A lone tryptophan, set in a helix among histidines and glutamines, marks the site on nucleoside 2-deoxyribosyltransferase from Pseudomonadota against which a nanobody (VHH) is modelled here. All structures and binding effects below are computed, and none has been measured.

Target sequence: MKKVYLAGPDVFRPDSHVWGKHLQALCQQQGLIGLYPLDNEIAPAATPQQTASAIAQANMRMIAQADGVVANLEPFRGAEPDSGTVFEVGVAVALGKPVWAYFPWAGDLRQQVAHDDQGHCTQGWLVEDFSLPRNLMLACQWQGYSPTVEAAISAMAKHLLGPSDKRN

Starting nanobody: QVKLQQSGGGLVQPGGSLRLSCAASESLLKDDVMGWYRQAPGNQRELVATIIKDGSTVYADSVKGRFTISRDNAKNTVYLQMNNLEPGDTAVYYCNLLEEIDDESLVNYWGQGTQVTVSS

Backbone model:
Amino acid sequence: MKKVYLAGPDVFRPDSHVWGKHLQALCQQQGLIGLYPLDNEIAPAATPQQTASAIAQANMRMIAQADGVVANLEPFRGAEPDSGTVFEVGVAVALGKPVWAYFPWAGDLRQQVAHDDQGHCTQGWLVEDFSLPRNLMLACQWQGYSPTVEAAISAMAKHLLGPSDKRN
Amino acid sequence: QVKLQQSGGGLVQPGGSLRLSCAASESLLKDDVMGWYRQAPGNQRELVATIIKDGSTVYADSVKGRFTISRDNAKNTVYLQMNNLEPGDTAVYYCNLLEEIDDESLVNYWGQGTQVTVSS
């Protein structure tokens, strides 16, 4: 059975455990196994840094086992998606694995990031103008995009399994 | 294997309430996930509510605040209380159990389905 890694800042949700089970149920409905990040499942090591290293290694191993990645790329703690999630997308792309992103549509980056008439943000840096909803390293590399996690999982299942009809 | 027996459902007017029940034939000892799905004609089956063994829940946005999933672990039964029903809630409702049989295998069980019709 095909496996998908469920990348996202979702592990930081107060209800992360049941949310993870909910996402796995959505995957199972589509004939996929959902791999949810192990951030809250790894027993603490001697130091917080060693705990973090163990989590990172376990999550990297899950990406390596996955046939694809469904990635929550909504803004997190600012205008950009979660950096850990972006890193995991980059790993999946480098491994030749399809990535299906999801986030609420909010226009391209010029519509999302405030800028002056020269295209510069409040810090004076150029806002990219490629008519893309996310940074080009993400938007040019993903297999597709959907506005919701349910739609993204369904689309990834179709990509990995071929057409699935309504009788399932 | 586990069998899921549903009860409840029927025809109600908008604003009405229904309660669905789903009893599992066996005691569930592992970390399992139970939920309710619905399927309207011509649509894919939609997950509307999830509950885990400790009673924690997740709801689809479309039913949040109107539906309540609950679980009686002693009776191996899951319930769906549906309040303030709308015509868009008309569907066949399916109980689901996703059971972990080992660390890498999940088994999916479905109830027989029950019709809920919200019509004036």

Numbering runs sequentially along each chain and follows no antibody scheme. Residues belong to the nanobody unless assigned to the target. Each candidate is made from, and compared with, the best design so far, called the parent sequence.

In the starting model, Ile52, Ser56 and Val58 of CDR2 gather around target Val18, while Thr50 and framework Leu47 meet target His22. Asp31 and Val33 of CDR1 engage target Lys21. Further along the helix, CDR3 covers target Gln28, and framework Tyr37 and Arg45 reach target Gln29.

The predicted effect of I52L/N108D on target engagement is a large reduction. In the parent sequence, Ile52 rests against target His17, Val18 and Lys21, and Asn108 against target Gln28. The candidate, which reshapes one side chain and charges the other, cannot be placed reliably on the target, and this result alone does not separate the two swaps.

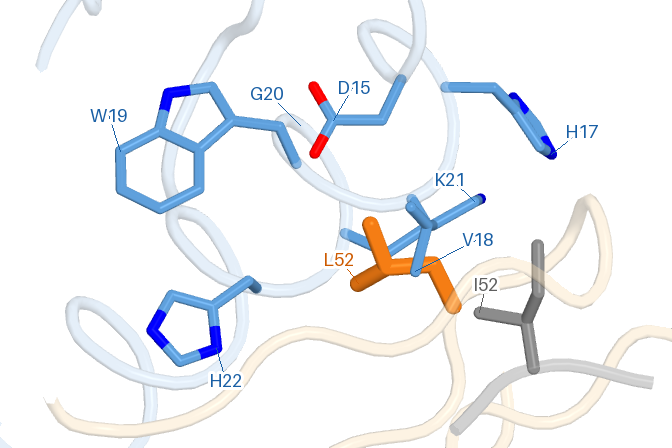
I52L laid onto the parent pose near target His17, Val18 and Lys21, with the old side chain gray, the new one orange and target residues blue. Here and below, any dashes link polar atoms that lie close in one sampled model; a bond that most other predictions lack is treated as absent in the text.

Should T57A be adopted, the target is expected to be held more tightly. This CDR2 position only grazes target Val18, whether as threonine or alanine, so the contacts do not explain the gain. T57A enters the parent sequence.

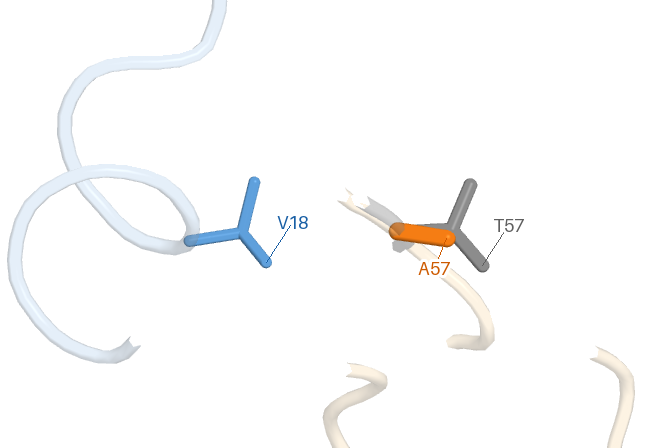
T57A beside target Val18.

Taken alone, I52L is annotated as strongly affinity-reducing in the prediction. Ile52 lies against target Val18 and Lys21, whereas leucine leaves no dependable binding arrangement. The two side chains are isomers, which suggests that this surface needs the shape of isoleucine, branched close to the backbone, as well as its hydrophobicity.

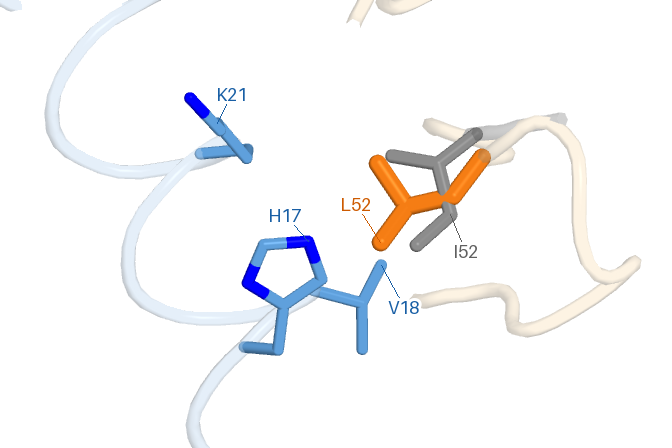
I52L among target His17, Val18 and Lys21.

L98N yields a binder predicted to grip the target far less firmly than the parent sequence does. Leu98 in CDR3 leans on target Gln28, and with asparagine the placement of the nanobody becomes uncertain. A polar amide is costly to remove from water and probably replaces this nonpolar contact poorly.

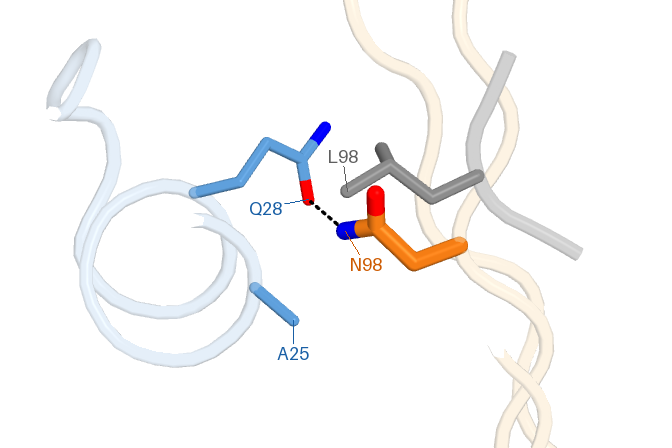
L98N near target Ala25 and Gln28.

The S105Y candidate is expected to lose affinity for the target. Ser105 in CDR3 makes no lasting contact, and tyrosine only brushes target Ile33, on a strand. The ring seems to add bulk with little useful packing, and serine stays.

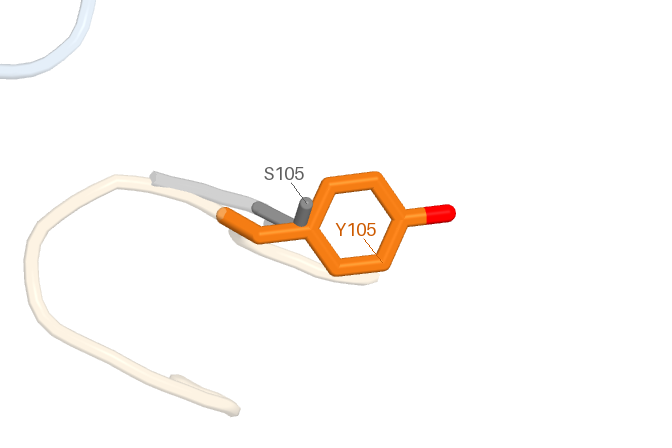
S105Y, with no target residue close enough to be drawn.

With L98H, computed target engagement falls far below that of the parent sequence. The leucine contact with target Gln28 gives way to an unresolved complex. As with asparagine, a more polar side chain of different shape appears ill suited to this part of the helix.

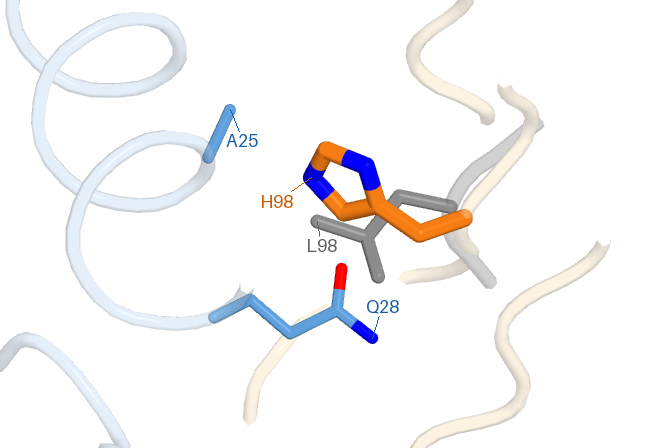
L98H near target Ala25 and Gln28.

If T50L is adopted, the modelled hold on the target becomes much weaker. Thr50 both nestles against target His22 and hydrogen-bonds to it, while the leucine candidate finds no convincing fit. Loss of the hydroxyl, added bulk or both may be responsible.

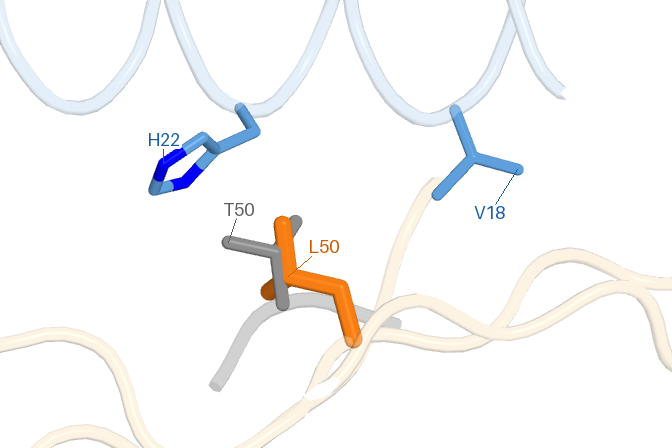
T50L beside target Val18 and His22.

The computed annotation for E99R is affinity-enhancing. Neither glutamate nor arginine at this CDR3 position keeps contact with the target. The charge reversal could act through longer-range electrostatics or loop conformation, but the contacts offer no explanation. E99R joins T57A in the parent sequence.

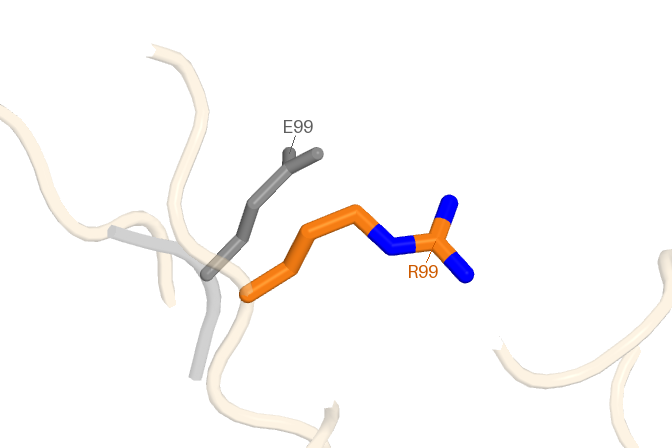
E99R, with no target residue near enough to appear.

V58A/L106T yields a binder that, in the model, grips the target more firmly. Ala58 keeps the contacts of valine with target Val18, Trp19 and His22, perhaps letting CDR2 sit closer. In CDR3, Leu106 presses on target Gln28, whereas Thr106 merely skims it. Framework Lys64 also comes near target Arg13, a like-charge pairing that is unlikely to help. Neither swap can be credited alone, and both are carried forward.

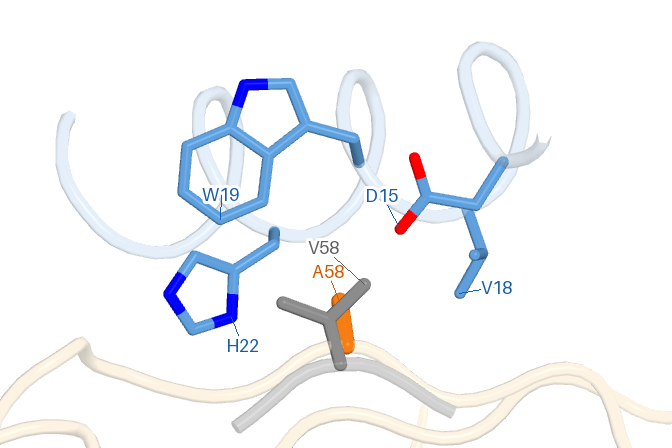
V58A among target Asp15, Val18, Trp19 and His22.

The T106I candidate is predicted to lose a great deal of affinity. Isoleucine restores close packing on target Gln28, which threonine hardly reaches, but the hydrogen bond that Asn108 now makes to the same glutamine disappears. That bond appears to be worth more than the added nonpolar contact, and Thr106 remains.

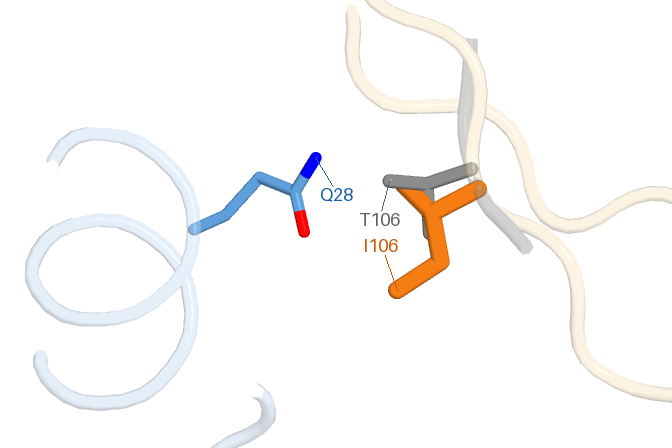
T106I beside target Gln28.

The modelled effect of A57W is sharply reduced engagement. Ala57 lies at the margin of the interface, lightly touching target Asp15 and Val18, and with tryptophan no trustworthy complex emerges. Together with the earlier advantage of alanine over threonine, this suggests that the position favors a small side chain.

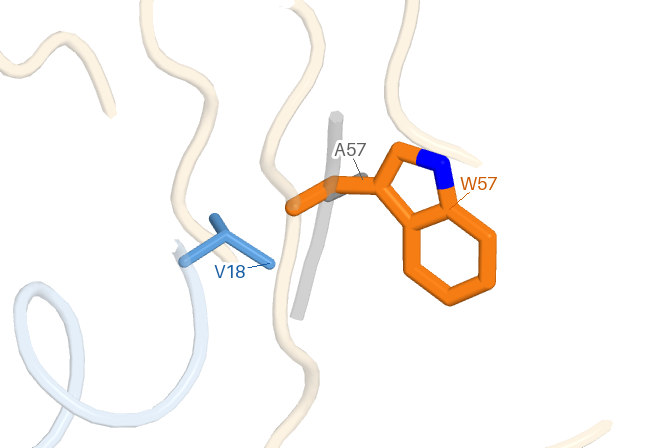
A57W laid onto the parent pose beside target Val18.

Should I52Y/L98N be adopted, the target is predicted to be held far more weakly. The swaps replace Ile52, which meets target Val18 and Lys21, and Leu98, which meets target Ala25 and Gln28, leaving the binding mode undefined. L98N was already damaging alone, so the contribution of tyrosine is unknown.

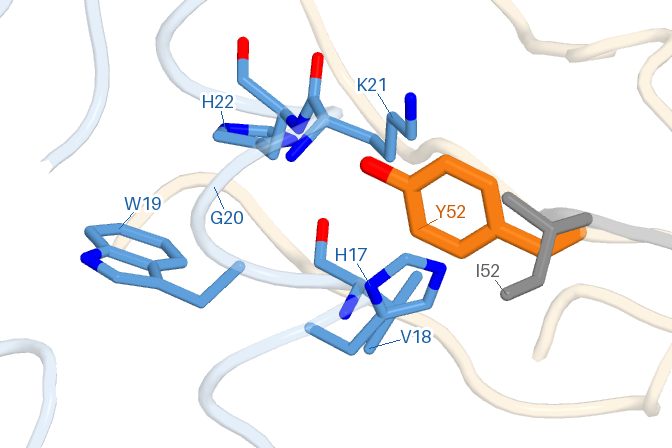
I52Y laid onto the parent pose near target His17, Val18 and Lys21.

N108Y is annotated, by computation, as strongly affinity-reducing. Asn108 in CDR3 hydrogen-bonds to target Gln28, whereas tyrosine makes only glancing contact. Its hydroxyl probably sits too far from the backbone to stand in for the compact amide.

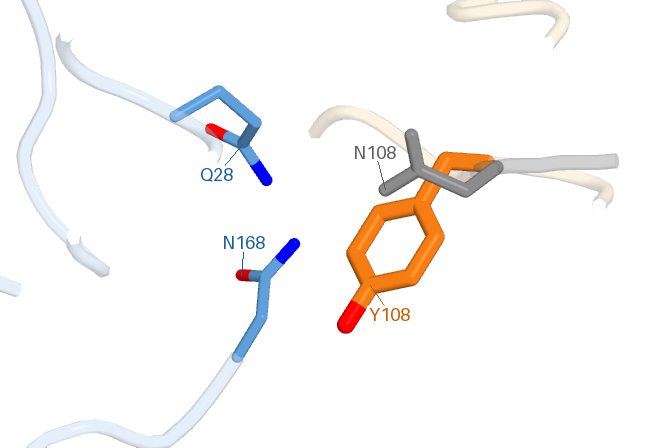
N108Y near target Gln28 and Asn168.

N108H yields a binder expected to grip the target less firmly. Histidine gives up the hydrogen bond and just brushes target Gln28 and Gln29, while Thr106 gains a hydrogen bond to target Gln28. This partial compensation may be why the loss is milder than with tyrosine.

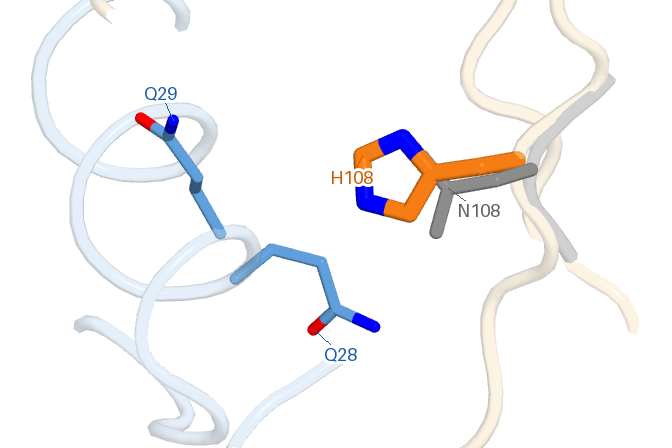
N108H near target Gln28 and Gln29.

The Y59F/N108L candidate is computed to suffer a large loss of affinity. Tyr59 in CDR2 has only marginal contact with target Trp19 and His22, and Asn108 supplies the bond to target Gln28. With both polar groups removed, the nanobody has no well-defined position. The other swaps at 108 cast suspicion on leucine, although Y59F is not tested separately.

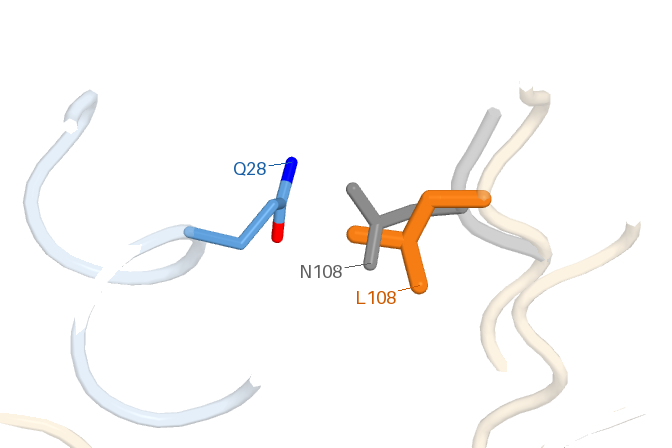
N108L laid onto the parent pose beside target Gln28.

For T50Q/L98I, predicted engagement is greatly reduced. Glutamine lengthens the side chain that bonds to target His22, and isoleucine shifts the branch point of the one covering target Ala25 and Gln28. No reliable interface forms in the model, and either swap could be the cause.

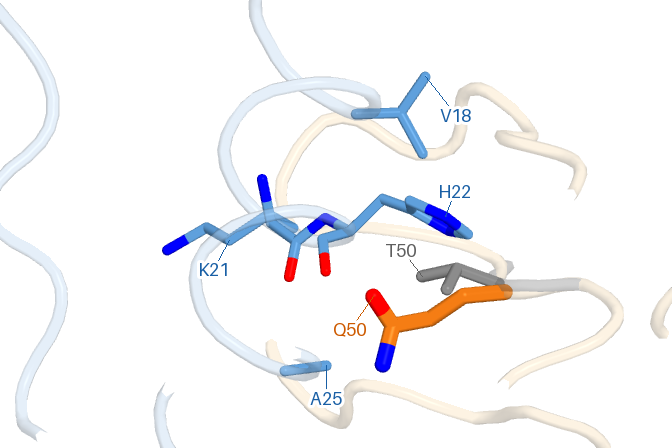
T50Q laid onto the parent pose near target Val18, Lys21, His22 and Ala25.

If A58L is adopted, the expected hold on the target is much weaker. Alanine fits against target Val18, Trp19 and His22, but the leucine candidate does not settle on the site. Since both valine and alanine are accommodated, leucine plausibly exceeds the room beside these rings.

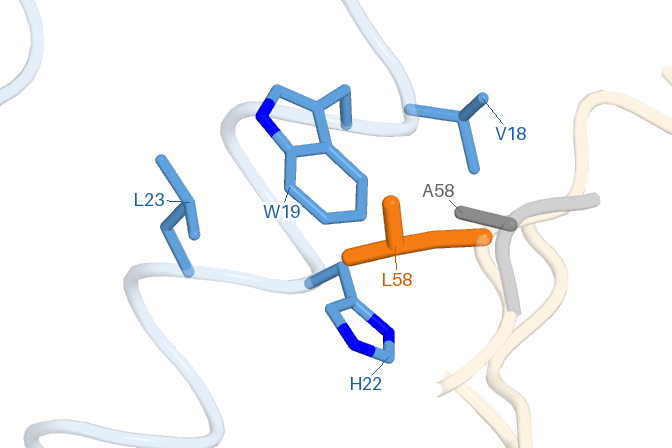
A58L laid onto the parent pose among target Val18, Trp19, His22 and Leu23.

The predicted annotation for I52R is strongly affinity-reducing. Isoleucine packs against target Val18 and Lys21, while arginine gives no credible docking. A long cationic side chain is probably a poor match for a nonpolar patch bordered by lysine, and Ile52 is kept.

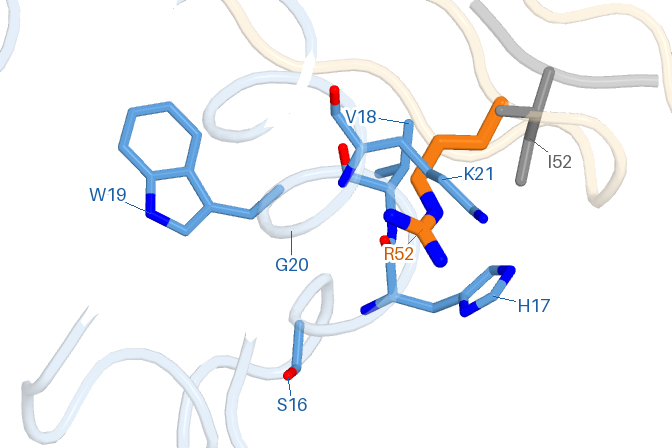
I52R laid onto the parent pose near target His17, Val18 and Lys21.

The best design overall carries T57A/V58A/E99R/L106T. It is predicted to bind far better than the starting nanobody, and its interface is modelled with confidence.

Final nanobody: QVKLQQSGGGLVQPGGSLRLSCAASESLLKDDVMGWYRQAPGNQRELVATIIKDGSAAYADSVKGRFTISRDNAKNTVYLQMNNLEPGDTAVYYCNLLREIDDESTVNYWGQGTQVTVSS

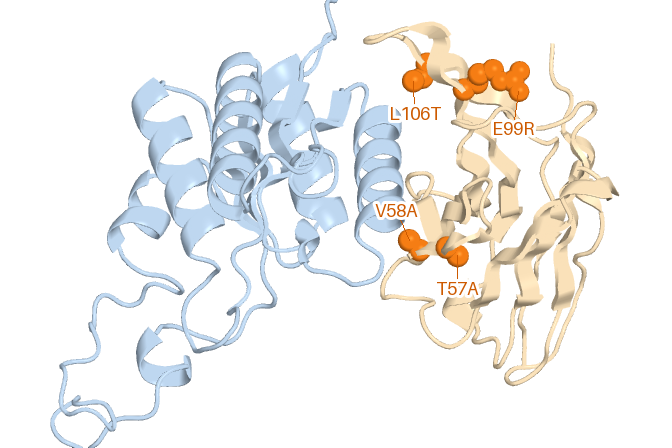
The whole final complex, with the target pale blue, the binder pale orange and side chains that differ from the start as orange spheres.

The predictions favor a binder that follows the target helix with compact, closely fitted side chains. The interface rests on a small hydroxyl-bearing residue, Thr50, at target His22; a β-branched hydrophobe, Ile52, at target Val18 and Lys21; nonpolar Leu98 at target Ala25 and Gln28; and the short amide of Asn108 bonded to target Gln28. Val33, Tyr37, Arg45, Leu47 and Ser56 add contacts, as does a salt bridge from Glu104 to target Lys3, though no swap probes them.

Around this core, the models prefer alanine at 57, arginine over glutamate at 99, and Ala58 paired with Thr106. They disfavor bulk at 57, 58 and 105, polar residues at 98, leucine at 50, leucine or arginine at 52, and swaps at 106 or 108 that cost Asn108 its hydrogen bond to target Gln28.